Nanobody design against the ribosomal silencing factor RsfS

Target, RsfS from Chlorobiaceae: MKSEHESNEAMVQEIEESELLAQRIAELALEKKCEVVKILDVRGLTSITDFFVIATADSERKAKASADHILDELRTEEGERPLHVEGLDSQHWILLDYVDVVVHLFLPDERRFYDLESLWSDAPTTLVG

Starting nanobody: QVQLQESGGGLVQPGGSLRLSCAASGLTSSLNIMSWYRQAPGKERELVATTISPNIGTQYADSVKGRFTISRDNAKNTVSLQMNSLKPEDTAVYYCNLKTLRDSEPYDYWGQGTQVTVSS

Modelled complex:
């Protein structure tokens, strides 16, 4: 919830660019039919990034397609490029590092195994779809 | 073959410091989670600190926040735990844990443990 009133540009800037980016990435993952798409607000829990976006792809092909979709659309729409990308060879855990947002695309077994959500269980979490 | 080598345990007085180290060899993936766990006599093994490669973040158990610091050297695949202001309650066997992918399969590896004893 924003503050109880909206008065100027400073109030609009309370929604950080990183939160908007996390929301957009979650939408892109849903467009490729990733499942259990969550945004974890890790601000104040780690000093490295603001949000995790965690999604399940039910196959290697879907994981790769989803990663490519996010990469392509963010480059086209926002001019955003990741600092680095990991896991494209196995496609069981793909990581896209956009600095203020880190995307984790997992196959189902790997999501349960690594269980990042338990490691950051104190993070406010939004289920997007 | 993945191997974990722990070092740095020992006996210290309350208020003292120790630095634990865990070196992982044989890794083929840059994505991994390295953690320190501890187990005191008669207690369940508990998470102390964790870090995600390549520099995604860290987490600490509430009981050690502000006193312990986990750090990671990704080039050497080595994680360290700096333990300051040690208390008798920190006495335990400390274990290094690694979760990683190998040939697209998830693996969970544990070190042999190193004893930390905080006693006057």
């Amino acid at each position: 919830m924003k503050s109880e009133h909206e008065s100027n540009e400073a109030m609009v800037q309370e929604i950080e660019e990183s939160e908007l980016l996390a929301q957009r990435i979650a939408e892109l993952a849903l467009e490729k039919k990733c499942e259990v798409v969550k945004i974890l607000d890790v601000r104040g829990l780690t000093s490295i990034t603001d949000f995790f976006v965690i999604a399940t792809a039910d196959s290697e092909r879907k994981a790769k397609a989803s990663a490519d979709h996010i990469l392509d659309e963010l480059r086209t729409e926002e001019g955003e490029r990741p600092l680095h990308v990991e896991g494209l060879d196995s496609q069981h855990w793909i990581l896209l590092d956009y600095v203020d947002v880190v995307v984790h695309l997992f196959l189902p077994d790997e999501r349960r195994f690594y269980d990042l959500e338990s490691l950051w269980s104190d993070a406010p979490t939004t289920l997007v779809g | 073959q993945v191997q974990l080598q722990e070092s740095g345990g020992g006996l210290v007085q309350p208020g003292g410091s120790l630095r634990l180290s865990c070196a992982a060899s044989g890794l083929t993936s840059s994505l991994n989670i390295m953690s320190w766990y501890r187990q005191a006599p008669g207690k369940e093994r508990e998470l102390v600190a964790t870090t995600i490669s390549p520099n995604i973040g860290t987490q600490y158990a509430d009981s050690v926040k502000g006193r312990f610091t986990i750090s990671r050297d990704n080039a050497k695949n080595t994680v360290s735990l700096q333990m300051n202001s040690l208390k008798p309650e920190d006495t335990a066997v400390y274990y290094c844990n690694l979760k990683t992918l190998r040939d697209s399969e998830p693996y969970d590896y544990w070190g042999q443990g190193t004893q930390v004893t905080v006693s006057s």

The site spanned a strand surface (F52, E86, W93, L95, V102), helical residues (E110, F113, Y114, L116, L119) and loops carrying L45, T46, H92 and W120. Numbering is sequential along each chain, with no antibody scheme. All structures here were modeled, so read every binding effect as a prediction.

1. The first mutant combined L31Y, N32W, G57H and L101S. Binder L31 had packed against target E86, W93 and L95, and L101 against Y114, while N32 and G57 only grazed the target. The parent sequence was predicted to be by far the better binder. The mutant had no reliable placement, so the cause was unclear, though three bulkier side chains may have crowded the interface.

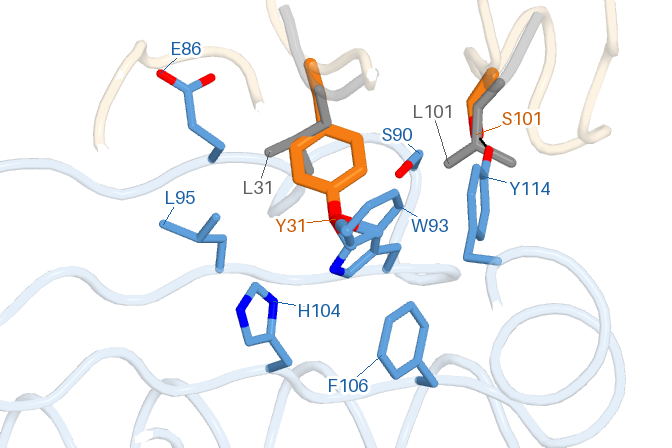
L31Y and L101S near target E86, W93, L95 and Y114, with old side chains gray, new ones orange and target residues blue. Dashes in these pictures mark polar contacts in a single prediction; the text follows the consensus of the predictions, so the two can differ.

2. T50R and D108F replaced binder residues resting on target L119 and F113, respectively. The prediction flagged a large affinity loss. R50 hydrogen-bonded to target S118 and F108 still met F113, but the binder shifted, gaining some contacts while I52 and Q59 left target W120. A long, charged arginine may have suited the L119 surface poorly.

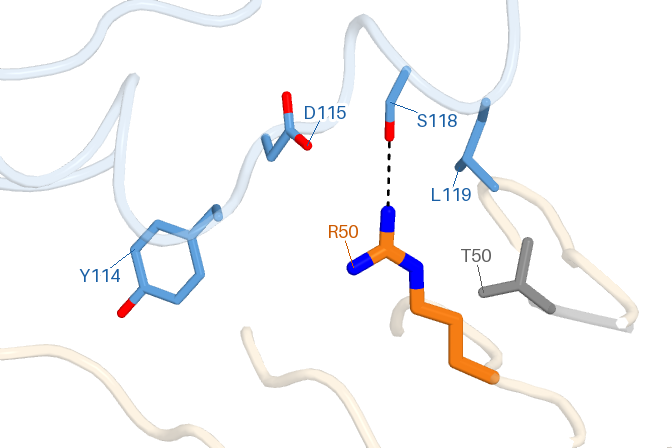
T50R beside target Y114, D115, S118 and L119.

3. T50F, I56P, G57I and Q59D all fell in CDR2. T50 had touched target L119, I56 had lain against F52, L95 and V102, G57 had skimmed the surface, and Q59 had contacted W120 and the L119 backbone. This form was predicted to grip much less tightly. F50 and I57 both reached target W120, but P56 and D59 kept almost no contact. The added packing apparently could not replace what was surrendered.

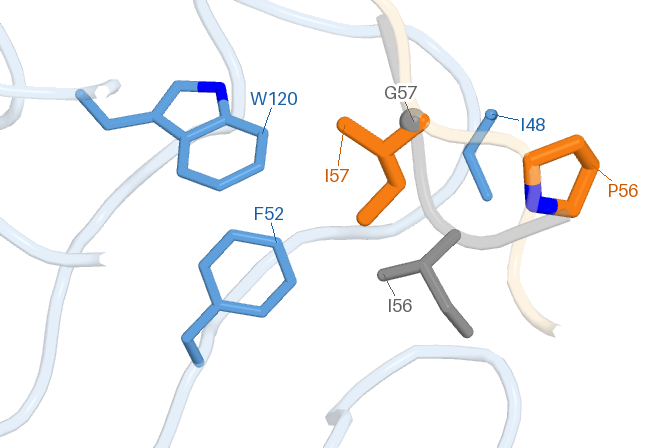
I56P and G57I near target I48, F52 and W120, with the old binder laid onto the new pose.

4. L31M changed the leucine against target E86, W93 and L95, and R102P changed a residue with no consistent contact. Compared with the parent sequence, the pair was predicted to reduce affinity. M31 kept the same partners and P102 met target H92, E110 and Y114, but binder S104 and P106 lost their packing, as did I33 on L119. Proline may have reshaped CDR3, although methionine's part was not separated.

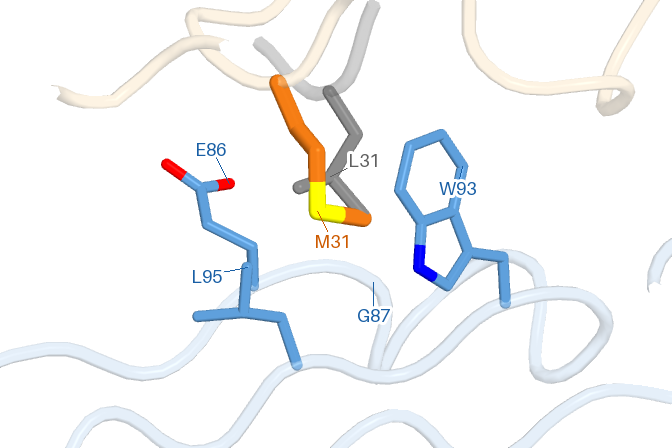
L31M beside target E86, W93 and L95.

5. L31R, I33V, S104H and Y107F came together. Binder L31 had rested on target W93 and its neighbors, I33 on Y114 and L119, and S104 on H92, while Y107 brushed F113. The mutations were expected to lower affinity sharply. No dependable complex emerged. Putting a charge against W93 and L95 was one plausible cost.

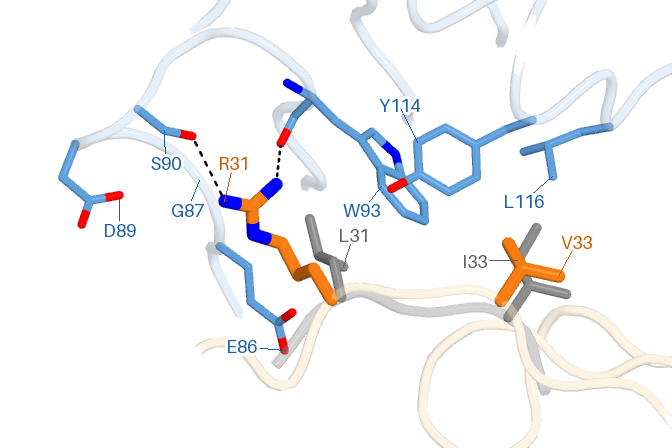
L31R and I33V near target E86, W93, Y114 and L116.

6. I52Y, I56D, G57T and Y107L altered two well-packed isoleucines and two marginal contacts. I52 had sat against target W93, L116 and W120, and I56 against F52, L95 and V102. The parent sequence was predicted to outperform this mutant by a wide margin. The binding geometry was unresolved, but aspartate would be costly to bury on that hydrophobic surface, and tyrosine may have been too large.

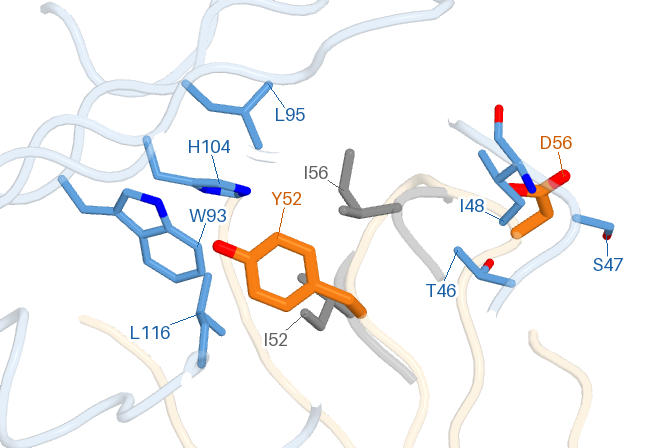
I52Y and I56D near target I48, W93, L95 and L116, with the mutant laid onto the earlier design's pose.

7. I33L, alone, changed the CDR1 residue touching target Y114 and L119. The prediction flagged an affinity gain, and the mutant became the parent sequence. L33 kept both partners, while the backbone hydrogen bonds from binder T100 and L101 to Y114 disappeared. These contacts did not explain the gain; moving the side-chain branch outward may have improved the fit.

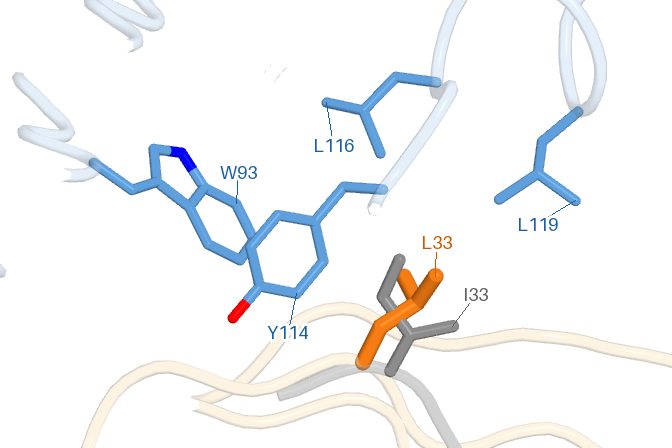
I33L among target W93, Y114, L116 and L119.

8. The next mutant carried I56V, G57V, S104Y and P106W. Binder I56 had contacted target L95, D97 and V102, G57 had grazed I48 and W120, S104 had met H92, and P106 had met F113. This form was predicted to hold the target far more weakly. It found no convincing orientation, perhaps because two large aromatics did not fit along CDR3.

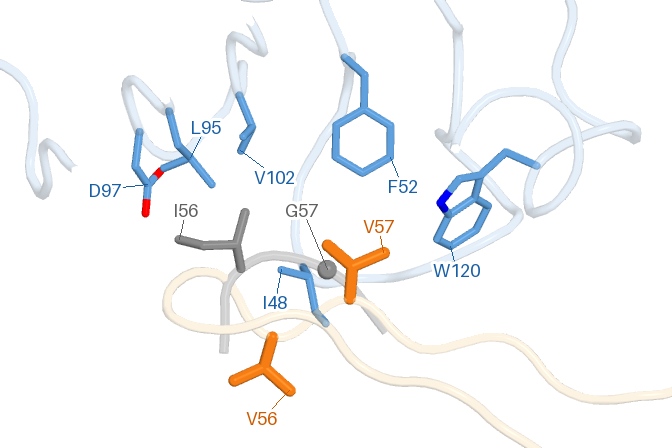
I56V and G57V near target F52, L95, V102 and W120.

9. T28I changed a residue with no stable contact, and T100L one that lightly touched target F113 and Y114. Relative to the parent sequence, they were predicted to reduce affinity. I28 still had no steady partner, and the backbones of L100 and L101 hydrogen-bonded to Y114. The added bonds left the loss unexplained.

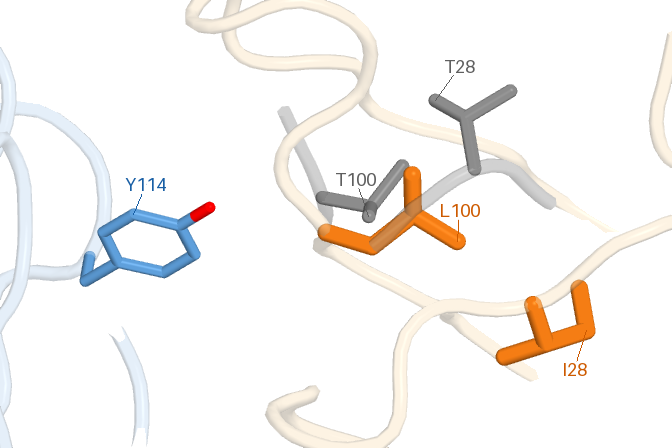
T100L and T28I, with target Y114.

10. T100L was then tested alone, again replacing the threonine at the edge of target F113 and Y114. It was expected to lower affinity, so T28I was not needed for a loss. L100 hardly touched Y114, although binder L101 regained packing and a hydrogen bond there. Threonine may have supported the loop's shape, but the contacts gave no clear reason.

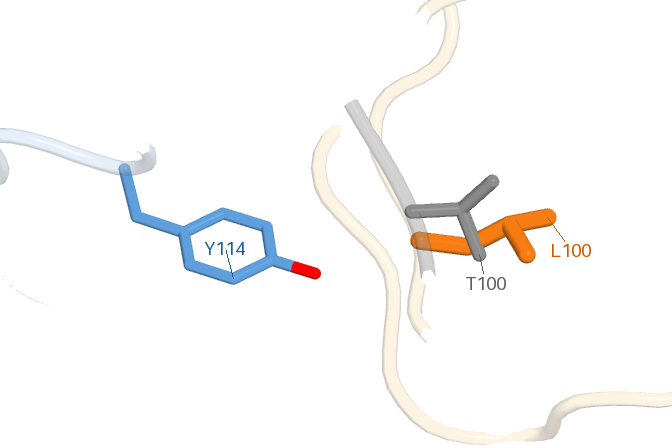
T100L beside target Y114.

11. Q59I and P106M replaced residues lying on target W120 and F113, respectively. The mutant was predicted to outperform the parent sequence and took its place. I59 added target L45, and M106 extended to D109 and E110, while binder S104 lost its hydrogen bond to H92. Broader packing probably helped, though neither mutation could be credited alone.

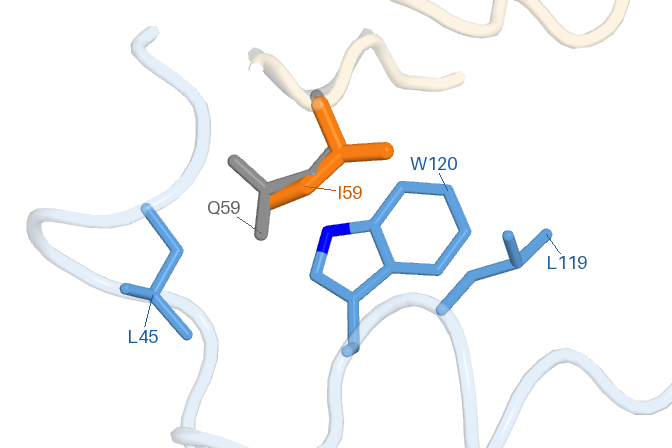
Q59I near target L45, L119 and W120.

12. L31I and M106G changed the leucine on target E86, W93 and L95 and the methionine on D109, E110 and F113. The prediction flagged a steep drop in affinity. I31 no longer reached L95, and G106 scarcely touched F113. Binder L101 gained packing on Y114, but thinning two separate contact patches probably outweighed it.

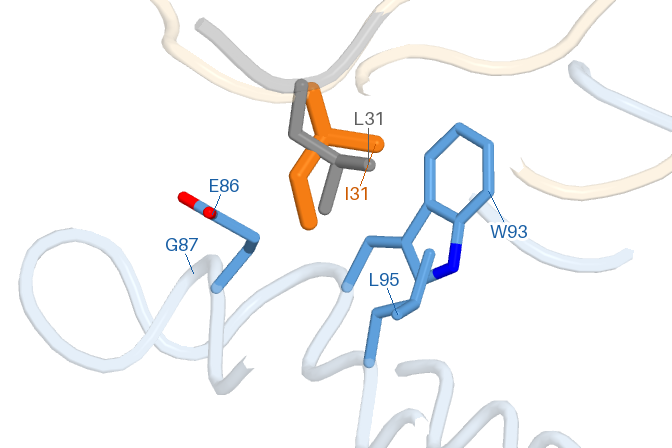
L31I beside target E86, W93 and L95.

13. L31W, K99R, S104F and Y107D followed. Binder L31 had occupied the target's W93 and L95 surface, K99 had lain along F113 and Y114, S104 had touched H92, and Y107 had grazed F113. This form was predicted to grip much less tightly. It could not be placed with confidence; aromatic bulk at 31 or 104 was a possible cause.

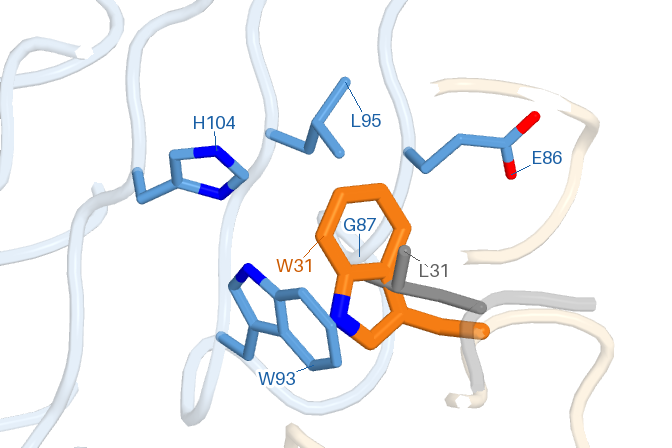
L31W near target E86, W93, L95 and H104, with the mutant laid onto the earlier design's pose.

14. T100D and S104R put charges into CDR3, where threonine had brushed target F113 and Y114 and serine had rested on H92. Against the parent sequence, the pair was predicted to reduce affinity greatly. No trustworthy complex resulted. Arginine may have been too large, or aspartate poorly hydrated beside the aromatic rings.

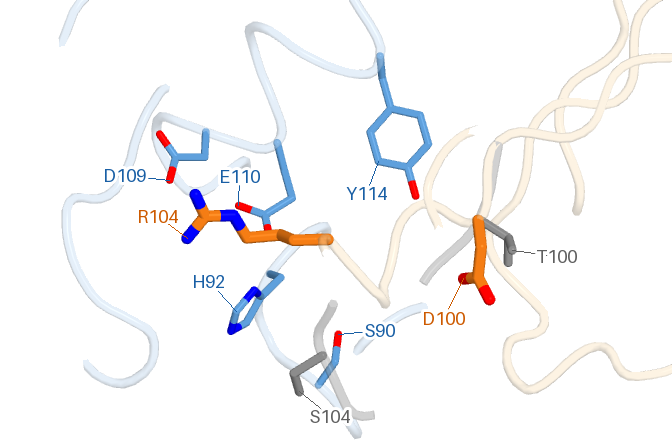
S104R and T100D near target H92, D109, E110 and Y114, with the mutant laid onto the earlier design's pose.

15. N55G, G57A, T58S and M106N were made together. Binder N55 had grazed target I48, G57 had grazed T46 and W120, the T58 backbone had bonded to T46, and M106 had packed on D109, E110 and F113. The set was expected to raise affinity and became the parent sequence. G55 made no steady contact, A57 nestled against target F52 and W120, and S58 kept the backbone bond. N106 hydrogen-bonded to E110 and Y114 while still touching F113, and the T100 backbone bonded to Y114 again. A well-placed methyl and a polar partner for the helix were plausible contributors, neither tested alone.

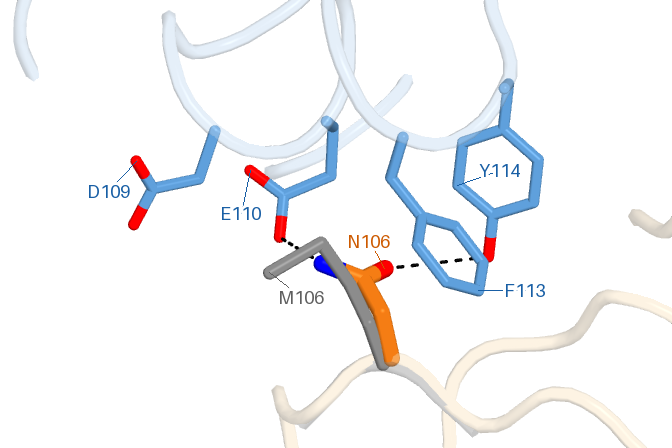
M106N beside target D109, E110, F113 and Y114.

16. L33F and I56R replaced the leucine then touching target W93, Y114 and L116 and the isoleucine on L95, D97 and V102. The parent sequence was predicted to remain much the better binder. F33 added target L119, and R56 formed a salt bridge with D97 and contacted V99, but left L95 and V102. Binder I59 also lost L45. The charge pair may have been a poor trade for hydrophobic packing, or phenylalanine may have been too bulky.

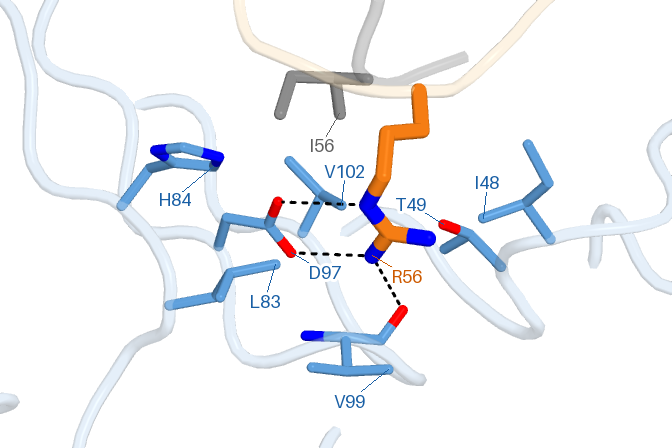
I56R near target H84, D97, V99 and V102.

17. L33F was paired with I52V, changing both the leucine on target W93, Y114 and L116 and the isoleucine on W93, L116 and W120. The prediction flagged a large affinity loss. F33 again added L119, but V52 kept only W93, binder I56 lost D97, and I59 lost L45. The repeated loss of L45 suggested that phenylalanine displaced CDR2, though the shorter valine could also have contributed.

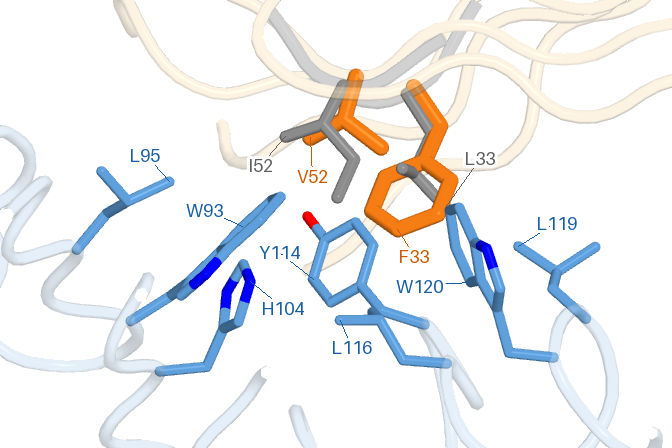
L33F and I52V among target W93, Y114, L116, L119 and W120.

The best design was mutant 15, which carried I33L, N55G, G57A, T58S, Q59I and P106N relative to the start. It had a confidently modeled interface and was predicted to bind far better than the starting nanobody.

Final nanobody: QVQLQESGGGLVQPGGSLRLSCAASGLTSSLNLMSWYRQAPGKERELVATTISPGIASIYADSVKGRFTISRDNAKNTVSLQMNSLKPEDTAVYYCNLKTLRDSENYDYWGQGTQVTVSS

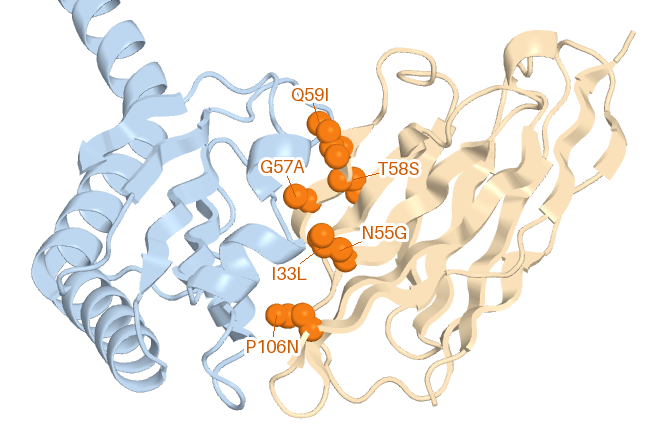
The final complex, with the target pale blue, the binder pale orange and side chains that differ from the start as orange spheres.

On this target, the predictions favored medium-sized aliphatic side chains across the hydrophobic surface: binder L31 on target W93 and L95, L33 on W93, Y114 and L116, I52 on W93, L116 and W120, I56 on L95 and V102, and I59 on L45 and W120. A small alanine at 57 fitted against F52 and W120. Along the helix, the favored design laid K99 over F113 and Y114 and used N106 to hydrogen-bond with E110 and Y114. Binder S30 bonded to target E86, and the S58 backbone to T46.

The predictions disfavored leucine at 100 and every mutant that replaced L31, T50, I52, I56 or S104, put phenylalanine at 33, or went larger than alanine at 57. Except for T100L, those warnings rested on combined mutations. Extra hydrogen bonds or a salt bridge did not by themselves signal better predicted binding. Binder D62 remained close to the like-charged target D122, a possible repulsion that was never tested.